# Side-chain swaps in a minibinder against a glutaredoxin-like protein

The target was a glutaredoxin-like protein from Actinomycetota.

Target sequence: MSNVEVEFYWRPGCGFCAALERPLSKSGFNVRAINIWEDPAAAARVREVANGNETVPTVIVGSRAMVNPSFAEVEAAVKAASASASAE

Starting minibinder: GSSSSGSDEAILKAFKKAAKEIADLLKKNGLDKVADKLAEKIVLVADYFIDQGYDKEEVKKIIITESAEFLKDEGVPPELAKKVLDIIRNA

A model of the two together, with the target as the first chain:
């Protein structure tokens, strides 16, 4: 595993999701976008970190789950995870 | 819109002004971190959907829906949340 993966949980019609996705797509991060309406296990994972709600956007980087984060919060989490994973 | 720089800038400016009013209101109520985060999100959403060609009323509806859920999740009292949403509605 050479790159930190950013798990981006979203749903159709989510405005905050779309607005966060744009800077994520330009970031160079290894983003895996997961539509929780098409993935019941992903929806359940969101509920586990969002106090039973299916709140999106939710971003998970390694062990760090962020409910409705700013891009700055995601960027900080990626940098922290990258530092821990050792560079190639 | 027919113009990429004039009309869109005016619409975005209206939402930036609303975001500032919301931040000020929330800070008066001791919710400084919620204020800063929501203000950033409102501007980002407005900028994104205006760029996608949505008109002001469409953007406003999106921001109202998203902000209502955000305020609920942050534990903002319903009466205060209503005032926040009214600011967006009047933008």
């Amino acid at each position: 595993m050479s790159n930190v993966e950013v798990e981006f949980y979203w749903r159709p019609g989510c405005g905050f999701c779309a607005a966060l996705e744009r800077p994520l797509s330009k970031s160079g991060f290894n983003v895996r976008a997961i539509n929780i309406w098409e993935d019941p296990a992903a929806a359940a994972r969101v509920r586990e970190v969002a106090n039973g709600n299916e709140t999106v956007p939710t971003v998970i980087v390694g062990s760090r789950a962020m409910v409705n984060p700013s891009f700055a919060e995601v960027e900080a989490a990626v940098k922290a995870a990258s530092a821990s994973a050792s560079a190639e | 819109g027919s113009s990429s720089s004039g009309s869109d800038e005016a619409i975005l400016k209206a939402f930036k002004k609303a975001a500032k009013e919301i931040a000020d209101l929330l800070k008066k109520n001791g919710l400084d971190k919620v204020a800063d985060k929501l203000a950033e999100k409102i501007v980002l959403v407005a900028d994104y959907f205006i760029d996608q060609g949505y008109d002001k009323e469409e953007v406003k509806k999106i921001i109202i829906t998203e902000s209502a859920e955000f305020l609920k999740d942050e534990g903002v009292p319903p009466e205060l949340a209503k005032k926040v949403l009214d600011i967006i509605r009047n933008a």

All structures, and all gains, losses and neutral effects on binding, were computed rather than measured.

## E66H

Binder Glu66, in helix 3, lay against target Gly15 and Phe16 and hydrogen-bonded to their backbone. The E66H mutant was predicted to engage the target less strongly than its parent, the best design up to that point. It could not be placed reliably. Histidine probably substituted poorly for a carboxylate that accepted bonds from backbone amides.

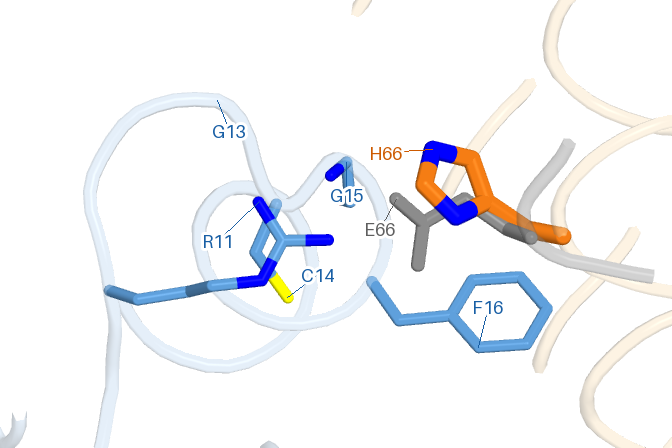
E66H near target Arg11 and Gly13 to Phe16, with the old side chain gray, the new one orange and target residues blue. Only one of the repeated predictions is pictured each time, with dashes for its possible hydrogen bonds; the text goes by what most predictions agree on, which may be fewer bonds.

## Y48Q

Tyr48, in the binder's helix 2, covered target Ala18, Ala19 and Arg22. For the Y48Q mutant, the modelled interface bound worse. Its geometry was uncertain, but glutamine plausibly lacked the broad surface that the ring offered this target helix.

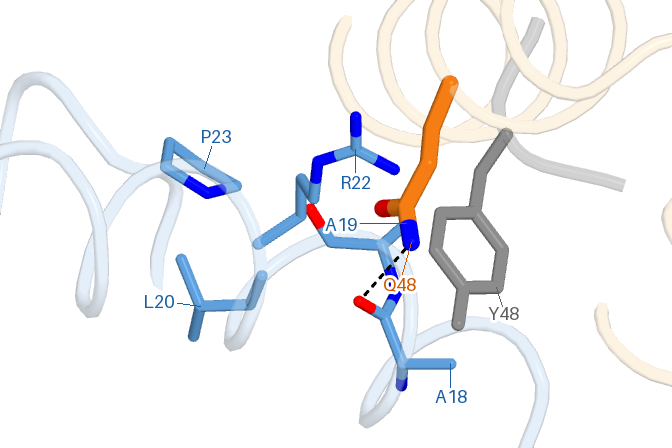
Y48Q beside target Ala18, Ala19 and Arg22.

## V45A

Val45, also in helix 2, touched target Phe16 and Ala19. Placed in the parent, V45A appeared highly favorable to predicted binding, and it was carried forward. Alanine retained only the Phe16 contact, suggesting that valine had been too bulky for the helices to settle together.

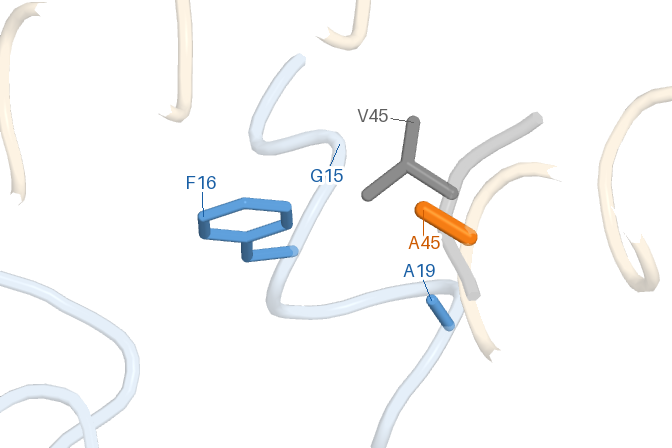
V45A beside target Gly15, Phe16 and Ala19.

## K41M

Binder Lys41, in helix 2, rested on target Phe16 and Asn68, hydrogen-bonding to Asn68 and the Pro69 backbone. Weaker binding was computed for K41M. Methionine reached only Phe16, and the loss of lysine's hydrogen-bonding amine was the likely cost.

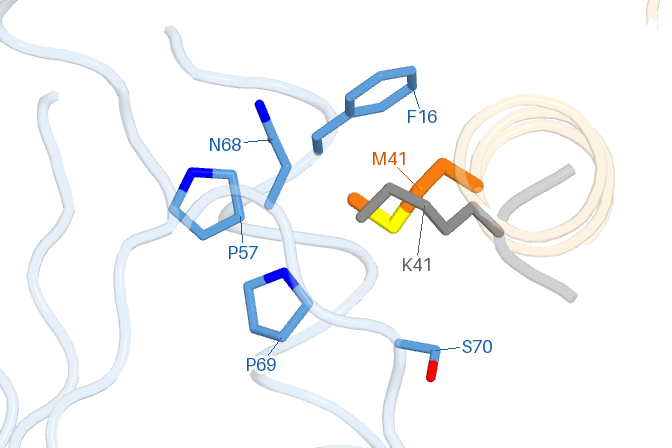
K41M among target Phe16, Asn68 and Pro69.

## K37R, L44V and E66D

In the parent, helix 2 residue Lys37 formed a salt bridge with target Glu73, and Leu44 touched target Ala19 and Pro23. Glu66 contacted target Gly15 and Phe16, now bonding only to the Gly15 backbone. With K37R, L44V and E66D, the binder ended up binding better in the prediction, and all three were kept.

Arg37 bonded to the target's Val67 backbone and leaned on Asn68, Val44 retained Ala19, and Asp66 bonded to the backbone of both Gly15 and Phe16. Binder Asp73 gained contact with target Asn53, while Lys41 lost its bond to Asn68. The new backbone bonds may have helped, but no swap was tested alone.

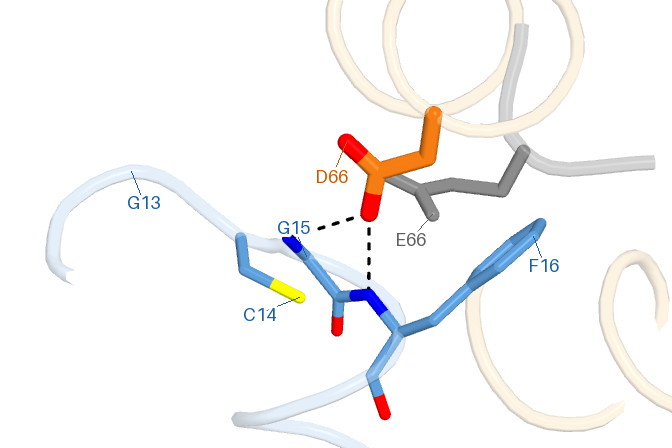
E66D beside target Gly13 to Phe16.

## K41V, Y48R and D66V

Binder Lys41 contacted target Phe16, Asn68 and Pro69, Tyr48 covered the helix around Ala19, and Asp66 held Gly15 and Phe16. The mutant combining K41V, Y48R and D66V was predicted to engage the target far less strongly than the parent. No dependable arrangement emerged. Valine side chains cannot hydrogen-bond, and Arg48 might have repelled target Arg22, though these effects could not be separated.

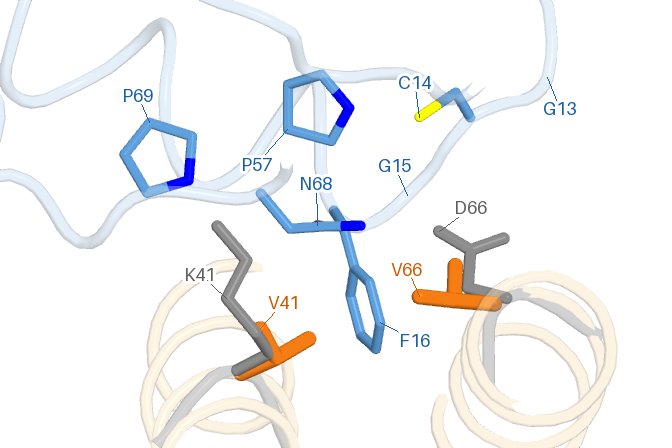
K41V and D66V, laid onto the earlier design's pose, near target Gly15, Phe16, Asn68 and Pro69.

## S7E

Ser7, in the binder's helix 1, had no consistent contact with the target. For the S7E mutant, the modelled interface bound better, and it became the parent. Glu7 found no steady partner either, while binder Val44 loosened from target Ala19 and binder Asp47 lost its salt bridge to Arg22. The contacts did not explain the gain.

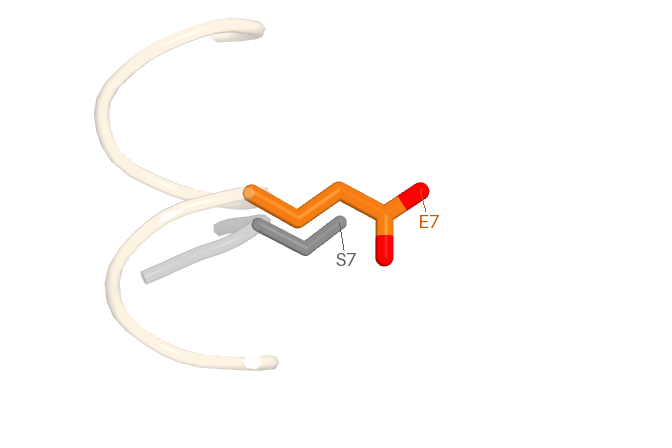
S7E, with no target residue close enough to be drawn.

## F70A

Binder Phe70, in helix 3, lay against target Asn68. In the calculation, F70A seemed highly unfavorable to binding. Alanine scarcely reached Asn68, and although Lys41 regained its bond there, Arg37 lost its bond to target Val67. The ring probably supported the packing in this region.

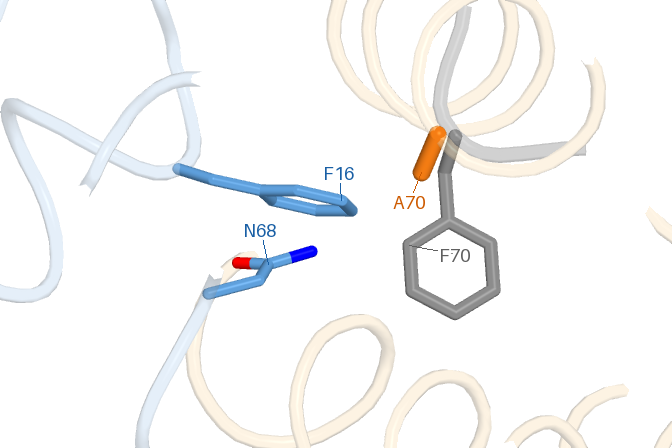
F70A near target Phe16 and Asn68.

## D73Y

Binder Asp73, in helix 3, nestled against target loop residues Asn53 and Thr55 and hydrogen-bonded to both, reaching Asn53 through its own backbone. Much weaker binding was computed for D73Y. Tyrosine touched target Ala50, Thr55 and Val67 without those bonds, and Arg37 released Val67. A new salt bridge from binder Asp66 to target Arg11 apparently could not compensate.

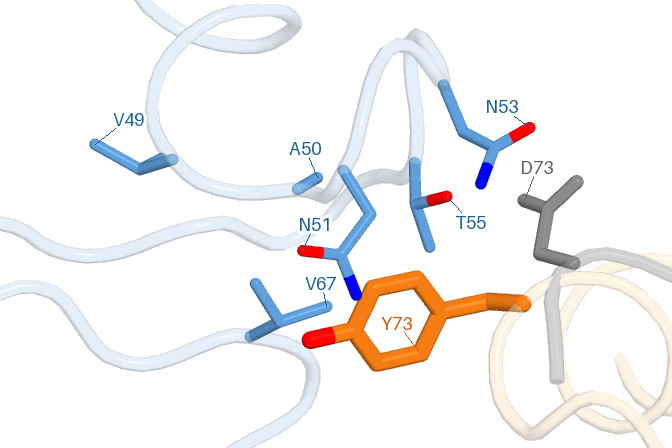
D73Y among target Ala50, Asn53, Thr55 and Val67.

## D51H

Binder Asp51, in helix 2, formed a salt bridge with target Arg22. With D51H, the binder ended up with far worse predicted binding. Histidine only grazed Arg22, and the lost charge pairing presumably outweighed a new bond from Arg37 to the target's Asn68 backbone.

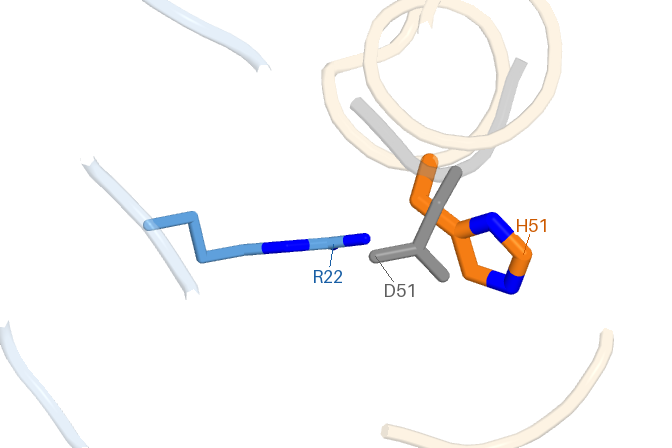
D51H beside target Arg22.

## R37K, K41M and D66S

Binder Arg37 contacted target Val67 and Asn68, Lys41 spanned Phe16, Asn68 and Pro69, and Asp66 held Gly15 and Phe16. The mutant carrying R37K, K41M and D66S engaged the target far less strongly than the parent in the model.

The binder shifted. Lys37 bonded to target Asn68 and touched Phe16, Met41 lay on Gly15, Phe16 and Ala19, and Ser66 bonded only to Gly15. Despite some new contacts elsewhere, binder Leu38 and Ala45 left Phe16, and Tyr48 left Ala19. This rearrangement may have caused the decline, which could not be assigned to one swap.

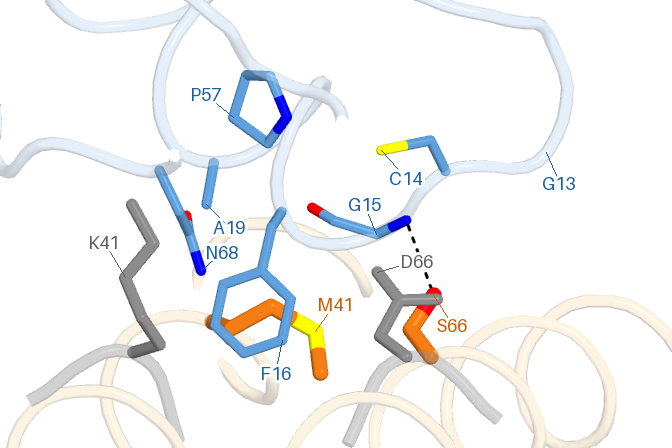
D66S and K41M near target Gly15, Phe16, Ala19 and Asn68.

## V44L, D51E and D73E

Binder Val44 brushed target Ala19, Asp51 paired with Arg22, and Asp73 bonded to Asn53 and Thr55. For the mutant with V44L, D51E and D73E, the predicted interface bound far worse. Leu44 reached Ala19, both glutamates kept the old partners, and new polar contacts formed elsewhere, but Arg37 lost its bond to target Val67. The longer side chains may have altered the fit, though the contacts offered no clear cause.

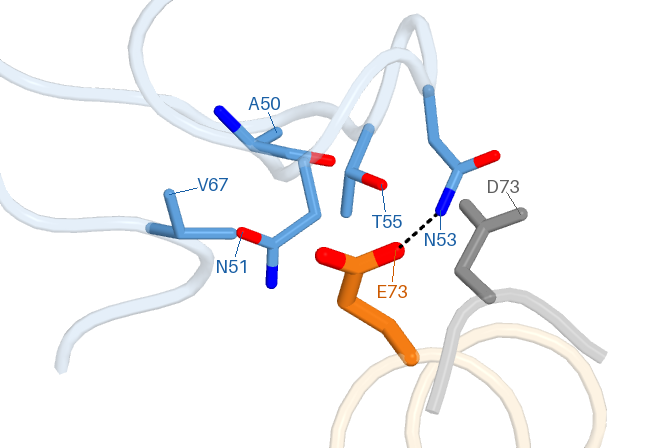
D73E beside target Asn53, Thr55 and Val67.

## Y48F

Binder Tyr48 still rested on target Ala18, Ala19 and Arg22. Placed in the parent, Y48F seemed inconsequential for predicted binding, and it was not adopted. Phenylalanine made the same contacts, implying that the hydroxyl contributed little.

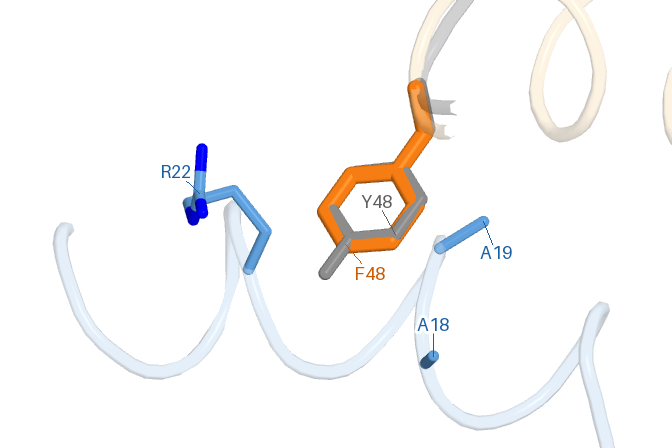
Y48F beside target Ala18, Ala19 and Arg22.

## V44I

Binder Val44 made only glancing contact with target Ala19. The computation for V44I gave much weaker binding. Isoleucine pressed on Ala19 and Lys41 bonded to target Asn68, but Arg37 no longer bonded to Val67. The added bulk perhaps nudged helix 2 out of place.

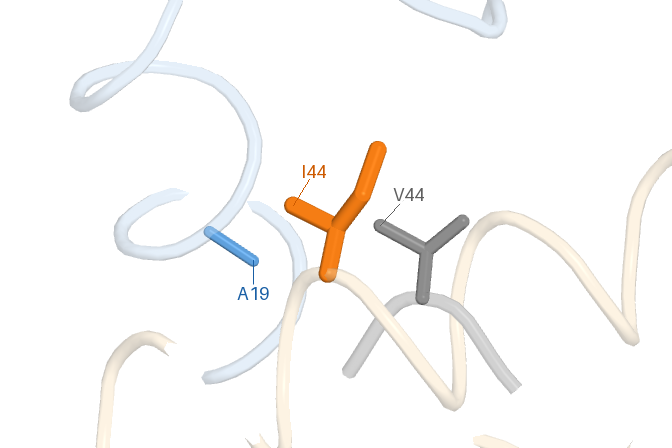
V44I beside target Ala19.

## R37F

Binder Arg37 bonded to the target's Val67 backbone and lay along Asn68. As for R37F, the modelled binder ended up binding far worse. Phenylalanine made no lasting target contact, and binder Phe70 left Asn68. New contacts from Lys41 to target Asn68 and from Asp66 to Cys14 seemingly could not replace arginine's long, hydrogen-bonding reach.

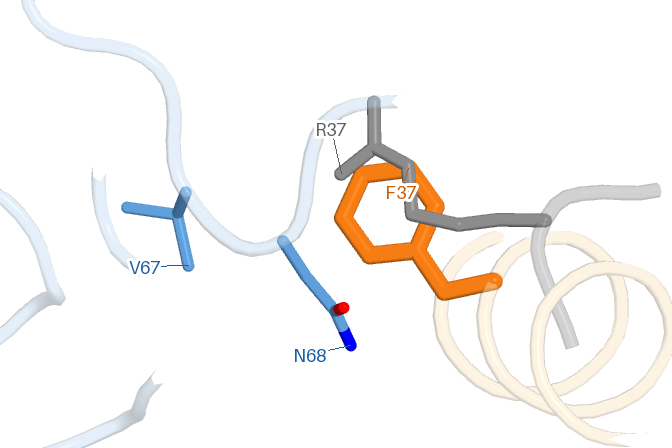
R37F near target Val67 and Asn68.

## S67Y

Binder Ser67, in helix 3, hardly reached target Phe16. The S67Y mutant was predicted to engage the target much less strongly than the parent. Tyrosine settled on Phe16, but binder Leu38 lost that contact, and the bonds from Arg37 to target Val67 and Asp73 to Asn53 disappeared. Although Lys41 and Val44 gained contacts, the ring probably crowded an occupied space.

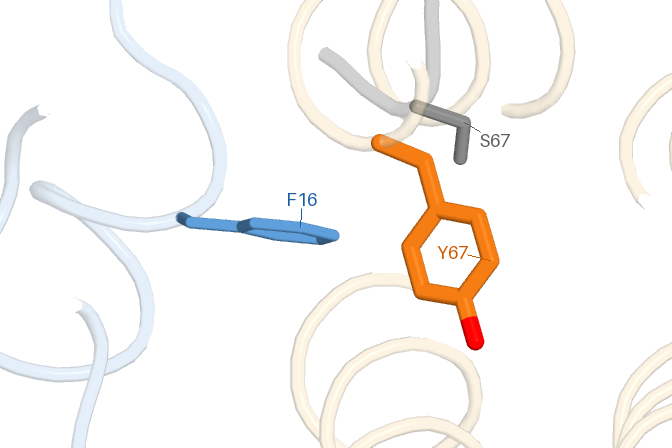
S67Y beside target Phe16.

## Y48M

The ring of binder Tyr48 spanned target Ala18, Ala19 and Arg22. For the Y48M mutant, the computed interface bound far worse. Methionine touched the same residues, yet Arg37 lost its bond to target Val67 and Asp73 withdrew from Asn53. Given the glutamine and phenylalanine results, a rigid aromatic ring likely helped seat the whole binder.

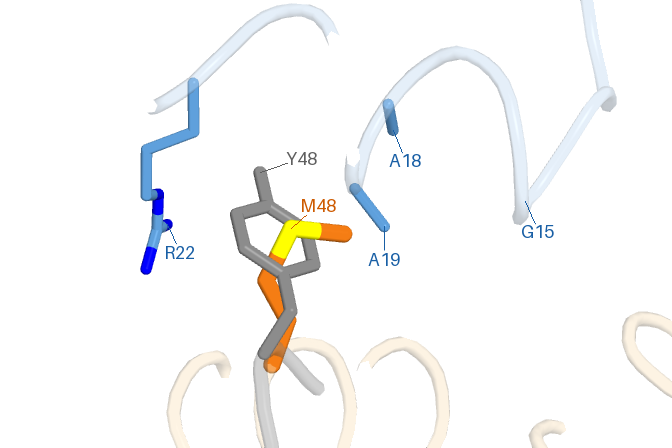
Y48M near target Gly15, Ala18, Ala19 and Arg22.

## A45N

Binder Ala45 sat against target Phe16. Introduced into the parent, A45N appeared highly unfavorable to predicted binding. The complex could not be modelled with confidence. Asparagine, like valine, was probably too large here, and burying its polar amide may have added a penalty.

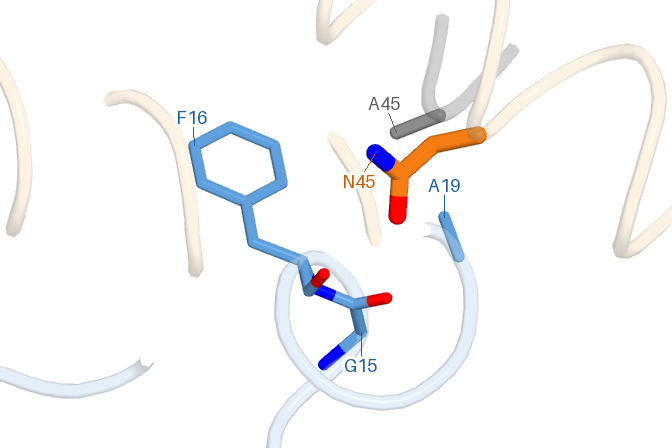
A45N beside target Gly15, Phe16 and Ala19.

## The design with S7E, K37R, L44V, V45A and E66D

The best design carried these five swaps. Its interface was modelled with confidence, and it was predicted to bind far better than the starting minibinder.

Final sequence: GSSSSGEDEAILKAFKKAAKEIADLLKKNGLDKVADRLAEKIVVAADYFIDQGYDKEEVKKIIITDSAEFLKDEGVPPELAKKVLDIIRNA

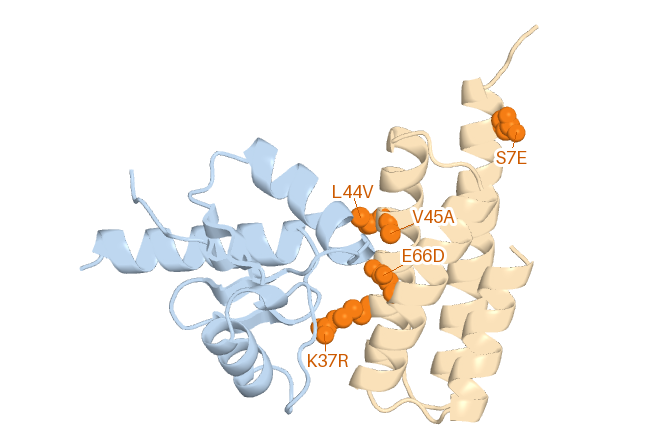
The final complex, with the target pale blue, the binder pale orange and side chains that differ from the start as orange spheres.

The predictions favored a binder whose helices 2 and 3 fitted closely around target Gly15 and Phe16. This meant a small alanine at binder position 45, an aromatic ring at 48, and a carboxylate at 66 facing the target backbone. Around that center, they favored Arg37 and Lys41 bonding to the backbone of target Val67 and Pro69, Phe70 against Asn68, Asp51 paired with Arg22, and Asp73 bonding to Asn53 and Thr55. Glutamate at binder position 7 was also preferred, for no evident reason.

The predictions disfavored extra bulk at binder positions 44, 45 and 67, loss of the rings at 48 and 70, and hydrophobic or aromatic replacements for the charged side chains that bonded to the target. Added contacts were no guarantee of better predicted binding, and often came at the expense of the bond from binder Arg37 to target Val67.